The binder covers a surface made mostly of β-strands, with neighbouring loops and a little helix, on an HPr domain-containing protein from unclassified Candidatus Omnitrophota. Acidic side chains lie there beside small polar and aliphatic ones. All structures and outcomes here are computed predictions, plausible but untested by experiment.

Target sequence: MVTIKKKLVVRNKQGLHARPAALFVQIANKFDSEVTVVKDDLEVNGKSIMGILTLAAEKDSSITIIATGKDAHQALLELEKIVTVEETEQKHKAQDASLKARTEAHRGGQAPHSGGQVKHTSEGKAKRCSS

Starting binder, a nanobody: QVQLVESGGGLVQPGGSLRLSCAASGFNFSRHRMNWVRQPPGKGLEWVSGIFGLTGTTTYADSVEGRFTIIRDNDKKMVYLQMTSLKTEDTAVYYCARYKYTPESVELAHEGQGTQVTVSS

Modelled complex:
Amino acid sequence: MVTIKKKLVVRNKQGLHARPAALFVQIANKFDSEVTVVKDDLEVNGKSIMGILTLAAEKDSSITIIATGKDAHQALLELEKIVTVEETEQKHKAQDASLKARTEAHRGGQAPHSGGQVKHTSEGKAKRCSS
Amino acid sequence: QVQLVESGGGLVQPGGSLRLSCAASGFNFSRHRMNWVRQPPGKGLEWVSGIFGLTGTTTYADSVEGRFTIIRDNDKKMVYLQMTSLKTEDTAVYYCARYKYTPESVELAHEGQGTQVTVSS
Repeated sequence: MVTIKKKLVVRNKQGLHARPAALFVQIANKFDSEVTVVKDDLEVNGKSIMGILTLAAEKDSSITIIATGKDAHQALLELEKIVTVEETEQKHKAQDASLKARTEAHRGGQAPHSGGQVKHTSEGKAKRCSS
Repeated sequence: QVQLVESGGGLVQPGGSLRLSCAASGFNFSRHRMNWVRQPPGKGLEWVSGIFGLTGTTTYADSVEGRFTIIRDNDKKMVYLQMTSLKTEDTAVYYCARYKYTPESVELAHEGQGTQVTVSS
């Protein structure tokens, strides 16, 4: 069982509100790990939309994400992207900085190699599960 | 300063029930997730259950889900663990705990002496 923590600064233009909050909760629920989000001594359930909205995390505020479970590292990686992405501002800068310079790098460098491989999500439970 | 004081443990037969209590002080209780952890004889600490302060959402270890219920009372700064259908495997010292932070890590930290639960014929 792995517990990891990461302190992040909210870079989302509008903070963790309606849309980013909903996305955060959606992504968090894809993982088995428990997710706790902390701001100003307030600890909320990262899998609860009510929890995230109550956090009231604005742009430039600091939060800490705590993930506990077998997939904690992956959960934290994905959730970090939601918190630190500057939606509108980055698009504007990328446009100004000449998109050509980035496109030579093979676009879509992240092939969504979701190539339909479904493995052992059902495996490993033949024995007593260990936590 | 933070204090967590557990009580309510005892000797009980398998299939029995117990209710543990934890009195908290020294911090803004309603803003913190509270947890029960336990230490079986000769083993390390094991997480049992957690409850969030604002939403009251509860979480349970697989081994206790359906048998244990965590409850909190923010006005009284109390956390409870209602245990039913107790098994010998539930024998342990039970602690209530909260997150303790360092710049590099986080851990569930217990502050009290715990309360002994012994499930034996």

Residues are numbered sequentially along each chain, not by an antibody scheme.

What does R33K do to the starting binder? R33 forms a salt bridge with target E34, a hydrogen bond to T36 and a backbone hydrogen bond to E43. The variant ranks far better and becomes the working design. Lysine keeps the links to target E34 and E43 but drops T36, while binder F52 gains contact with E34. The slimmer cation may simply fit more easily.

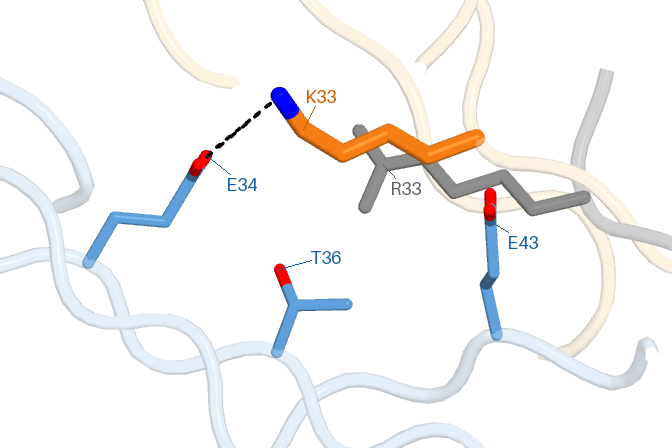
R33K, with the old side chain in gray, the new in orange, and target E34, T36 and E43 in blue. In every panel, a dashed line is a polar contact in that particular model; the text counts only contacts that most of the models share.

How does R31L fare? Binder R31 lies against target D41 and L42 and pairs backbone to backbone with E43. The ranking hardly moves, so arginine stays. Leucine makes the same contacts, which suggests they need no positive charge.

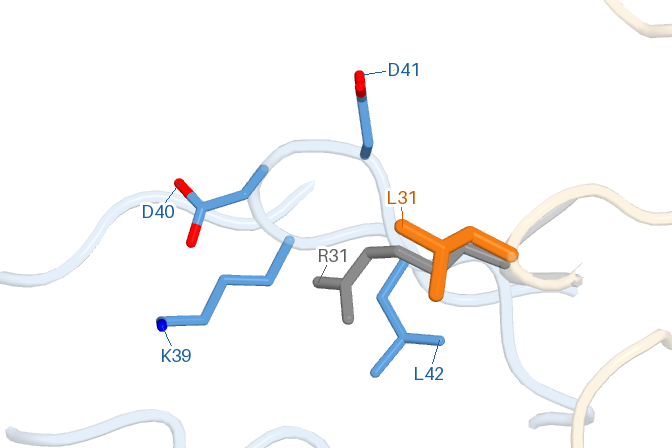
R31L beside target K39, D40, D41 and L42.

What comes of adding an acid with T57E? Binder T57 rests on C129, near the end of the target chain. The predicted effect is positive, and the mutation is kept. In a shifted pose, the glutamate hydrogen-bonds to target S48, probably helped by its longer reach.

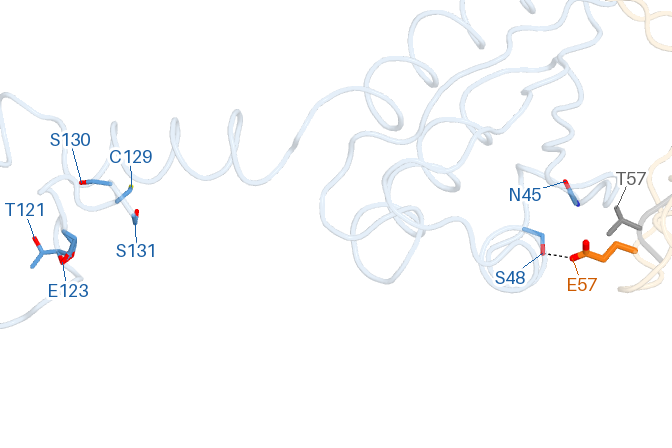
T57E with target N45, S48, T121, E123, C129, S130 and S131.

What if Y99Q trades a ring for an amide? Binder Y99 sits against target T36 and I66. This variant underperforms badly in silico and is set aside. The pose moves, and glutamine only grazes target E43. The broad ring likely covers the strands in a way a flexible polar chain cannot.

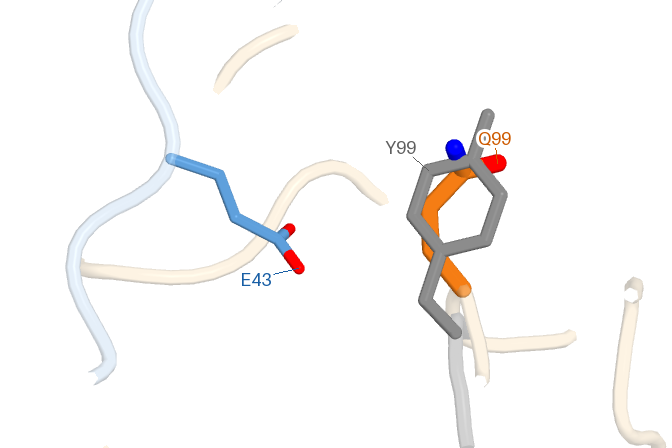
Y99Q near target E43, with the old binder laid onto the new pose.

And a smaller side chain, as in F52T? Binder F52 spans target T36, E43, V44 and N45. The variant ranks worse, so phenylalanine remains. Threonine reaches only V44 and N45, and a new hydrogen bond from binder K33 to target T36 apparently does not make up for the lost coverage.

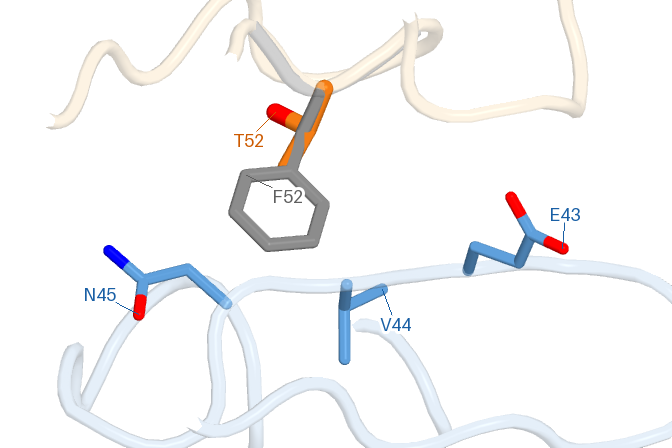
F52T with target E43, V44 and N45, the old binder superimposed on the new pose.

What about swapping cations with R31K? In the working design, R31 touches target L42 and hydrogen-bonds to the backbones of D40 and E43. The predicted effect is neutral, and the mutation is not adopted. Lysine preserves these contacts and adds one with target D41, so the two cations seem interchangeable here.

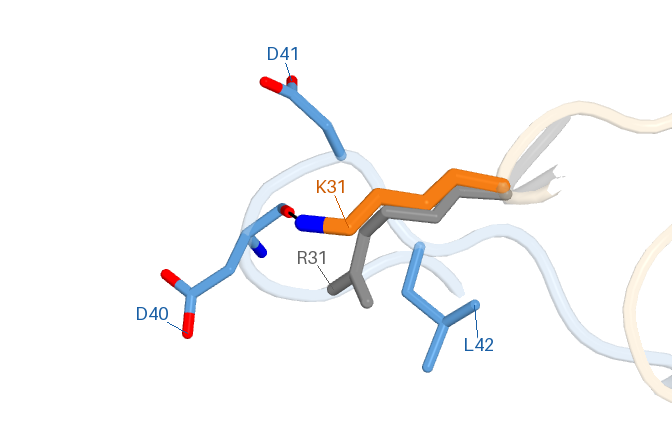
R31K with target D40, D41 and L42, the old binder laid onto the new pose.

How does trimming a side chain with K33A play out? In the current pose, binder K33 holds target E43 through a backbone hydrogen bond. Alanine underperforms in silico, and lysine stays. That bond survives, so the contacts do not explain the drop, though losing a positive charge near target E34 may matter.

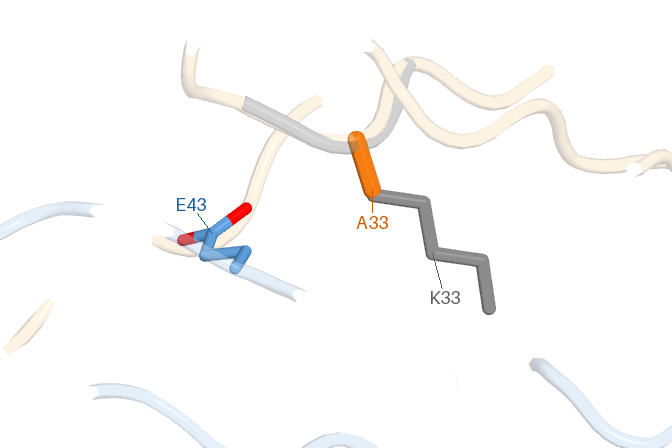
K33A and target E43, with the old binder overlaid on the new pose.

What does the extra carbon of V106L do? Binder V106 nestles against target K5 and I66. The variant ranks far worse and is dropped. Leucine touches the same residues, but the pose shifts: binder Y99 leaves target T36, and binder T102 loses its backbone hydrogen bond to target K5. The site may be too tight for leucine.

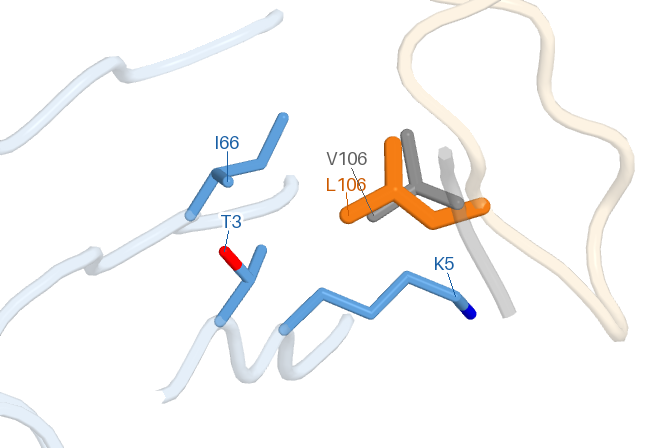
V106L among target T3, K5 and I66, the old binder laid onto the new pose.

How does an aromatic ring compare, in V106Y? The starting point is again valine against target K5 and I66. The predicted effect is strongly negative, so valine remains. Tyrosine also reaches target V38 and hydrogen-bonds to T64, yet the pose moves and binder Y99 and T102 lose the same contacts as with leucine. Added bulk here seems to disturb the neighbours, whatever it gains locally.

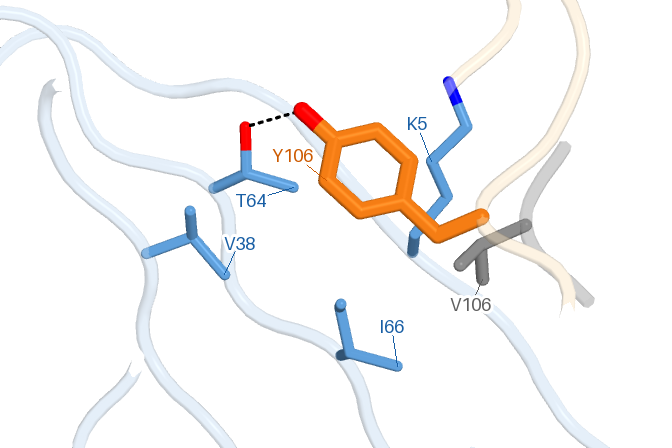
V106Y with target K5, V38, T64 and I66, the old binder overlaid on the new pose.

What happens with H32R? Binder H32 leans on target E43. The variant ranks about level with the working design, which keeps histidine. Arginine adds a salt bridge to E43, but the cost of desolvating and ordering a long side chain may cancel the benefit.

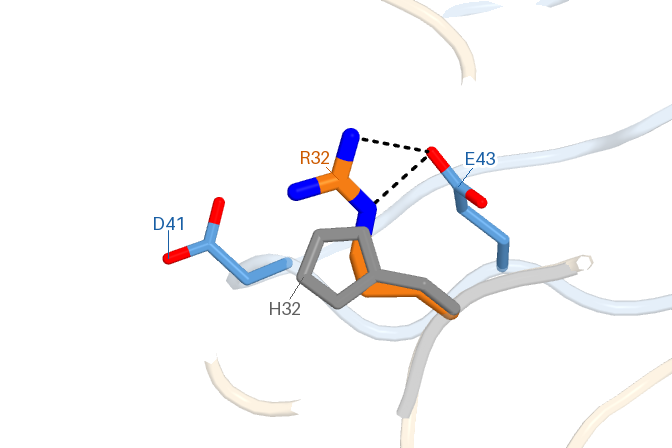
H32R next to target D41 and E43.

Where does Y101H rank? Binder Y101 hydrogen-bonds to target E43 and lies on I66. It is essentially a tie in silico, and the mutation is not carried forward. Histidine still meets target I66 and bonds to K5 instead, perhaps an even trade of polar partners.

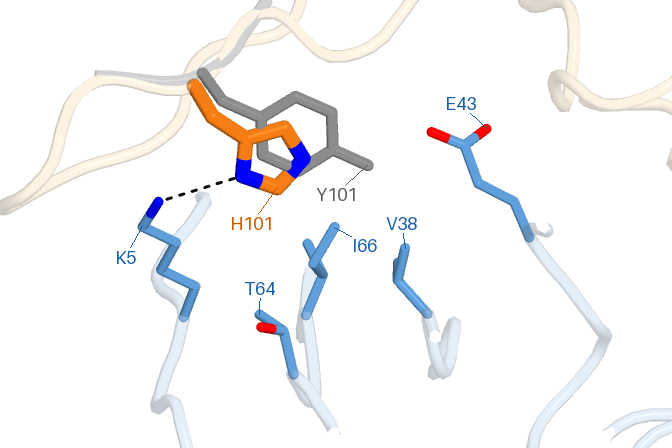
Y101H with target K5, V38, E43, T64 and I66.

What do R31Y, H32E and S105D do together? Binder R31 contacts target D40, L42 and E43, binder H32 rests on E43, and binder S105 just brushes target K5. The combination ranks far worse and is discarded. No reliable pose emerges, so there are no new contacts to read. Adding acids and removing a cation near an acidic surface could cause repulsion, but no single mutation can be blamed.

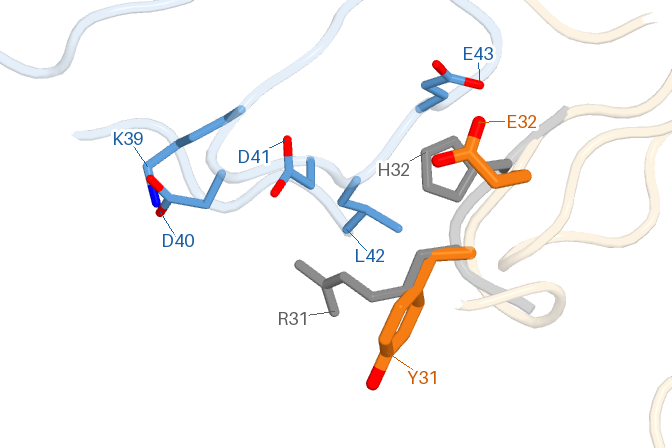
R31Y and H32E with target K39, D40, D41, L42 and E43, the variant laid onto the earlier design's pose.

What about removing a methyl group with T102S? Binder T102 makes a backbone hydrogen bond to target K5. The ranking is practically unchanged, and threonine stays. Serine makes the same bond, as expected of a main-chain contact.

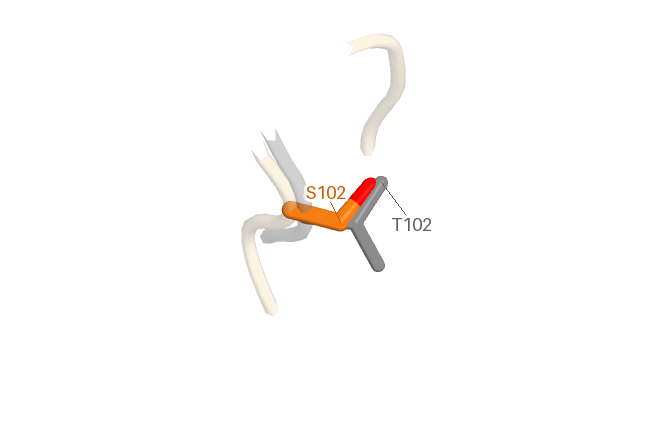
T102S, with no target residue near enough to draw.

How does a hydroxyl serve in K33S? Binder K33 again starts with its backbone hydrogen bond to target E43. The predicted effect is negative, so lysine is retained. Serine keeps that link and also bonds to E43 through its side chain. As with alanine, the missing charge or reach is a plausible cause.

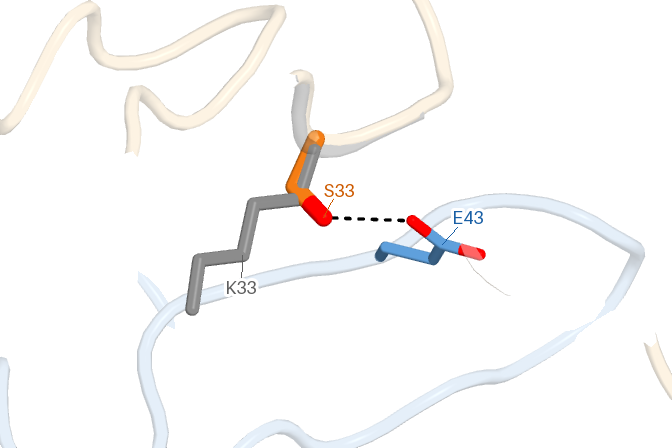
K33S and target E43, the old binder superimposed on the new pose.

What follows from combining F52Y, Y101I and S105Y? Binder F52 covers target T36 and E43 to N45, binder Y101 meets target E43 and I66, and binder S105 skims target K5. This variant outperforms the working design in silico, and all three mutations are kept. Binder Y52 retains the ring's contacts and adds hydrogen bonds to target T36 and the V35 backbone. Binder I101 fits against target K5, V38 and I66, while binder Y105 remains peripheral. Nearby, binder Y99 gains contact with target T3 and a hydrogen bond to T68. Both the hydroxyl and the aliphatic packing may help, but their shares cannot be separated.

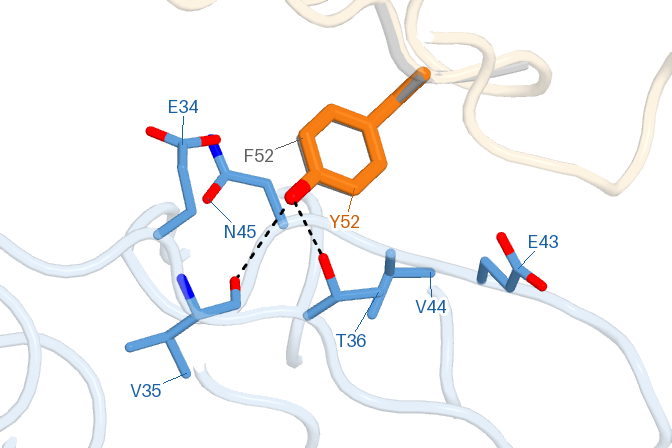
F52Y with target E34, V35, T36, E43, V44 and N45, the old binder laid onto the new pose.

What if E57V puts a hydrophobic group in place of the acid? Binder E57 hydrogen-bonds to target S48. The variant ranks worse, and glutamate stays. Valine loses that bond and scarcely reaches target N45. As the pose shifts, binder W47 leaves target E34 and binder Y52 loses its bond to target V35. Like threonine before it, valine is probably too short to reach S48.

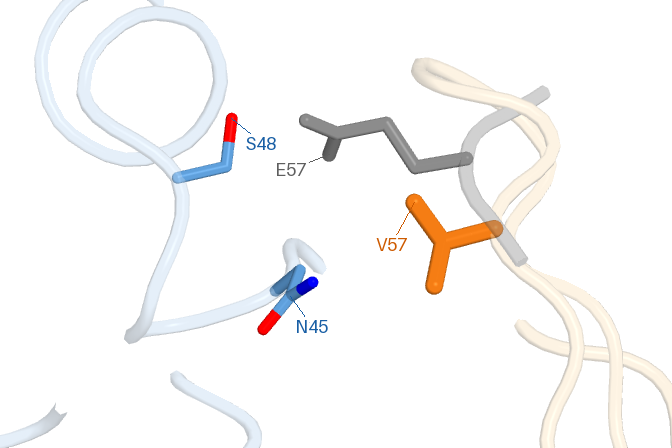
E57V near target N45 and S48.

Which design ranks best overall? It carries R33K, F52Y, T57E, Y101I and S105Y, ranks far better than the start, and has a confidently predicted interface.

Its sequence: QVQLVESGGGLVQPGGSLRLSCAASGFNFSRHKMNWVRQPPGKGLEWVSGIYGLTGETTYADSVEGRFTIIRDNDKKMVYLQMTSLKTEDTAVYYCARYKITPEYVELAHEGQGTQVTVSS

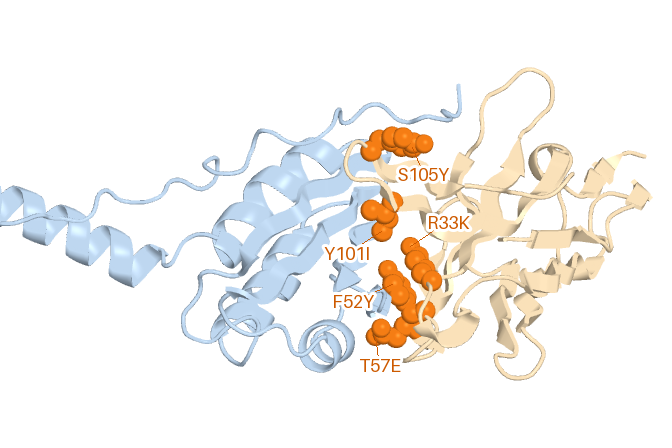
The whole final complex, with the target in pale blue, the binder in pale orange and side chains that differ from the start as orange spheres.

So what does this target want from a binder? The predictions favor aromatic rings on its strands, at binder position 99 over target T36 and I66, and at 52 over target T36 and E43 to N45. They favor lysine at binder position 33, near target E34, over arginine, alanine or serine. Glutamate at 57 reaches target S48, and a compact valine at 106 suits target K5 and I66. Tyrosines at binder positions 52 and 105 and isoleucine at 101 are supported only as a set.

Binder positions 31 and 102, which bond through the backbone, tolerate the single mutations tried, as does 32. The predictions disfavor removing the rings at 52 or 99, shortening 33 or 57, enlarging 106, and combining new acids at 32 and 105 with tyrosine at 31.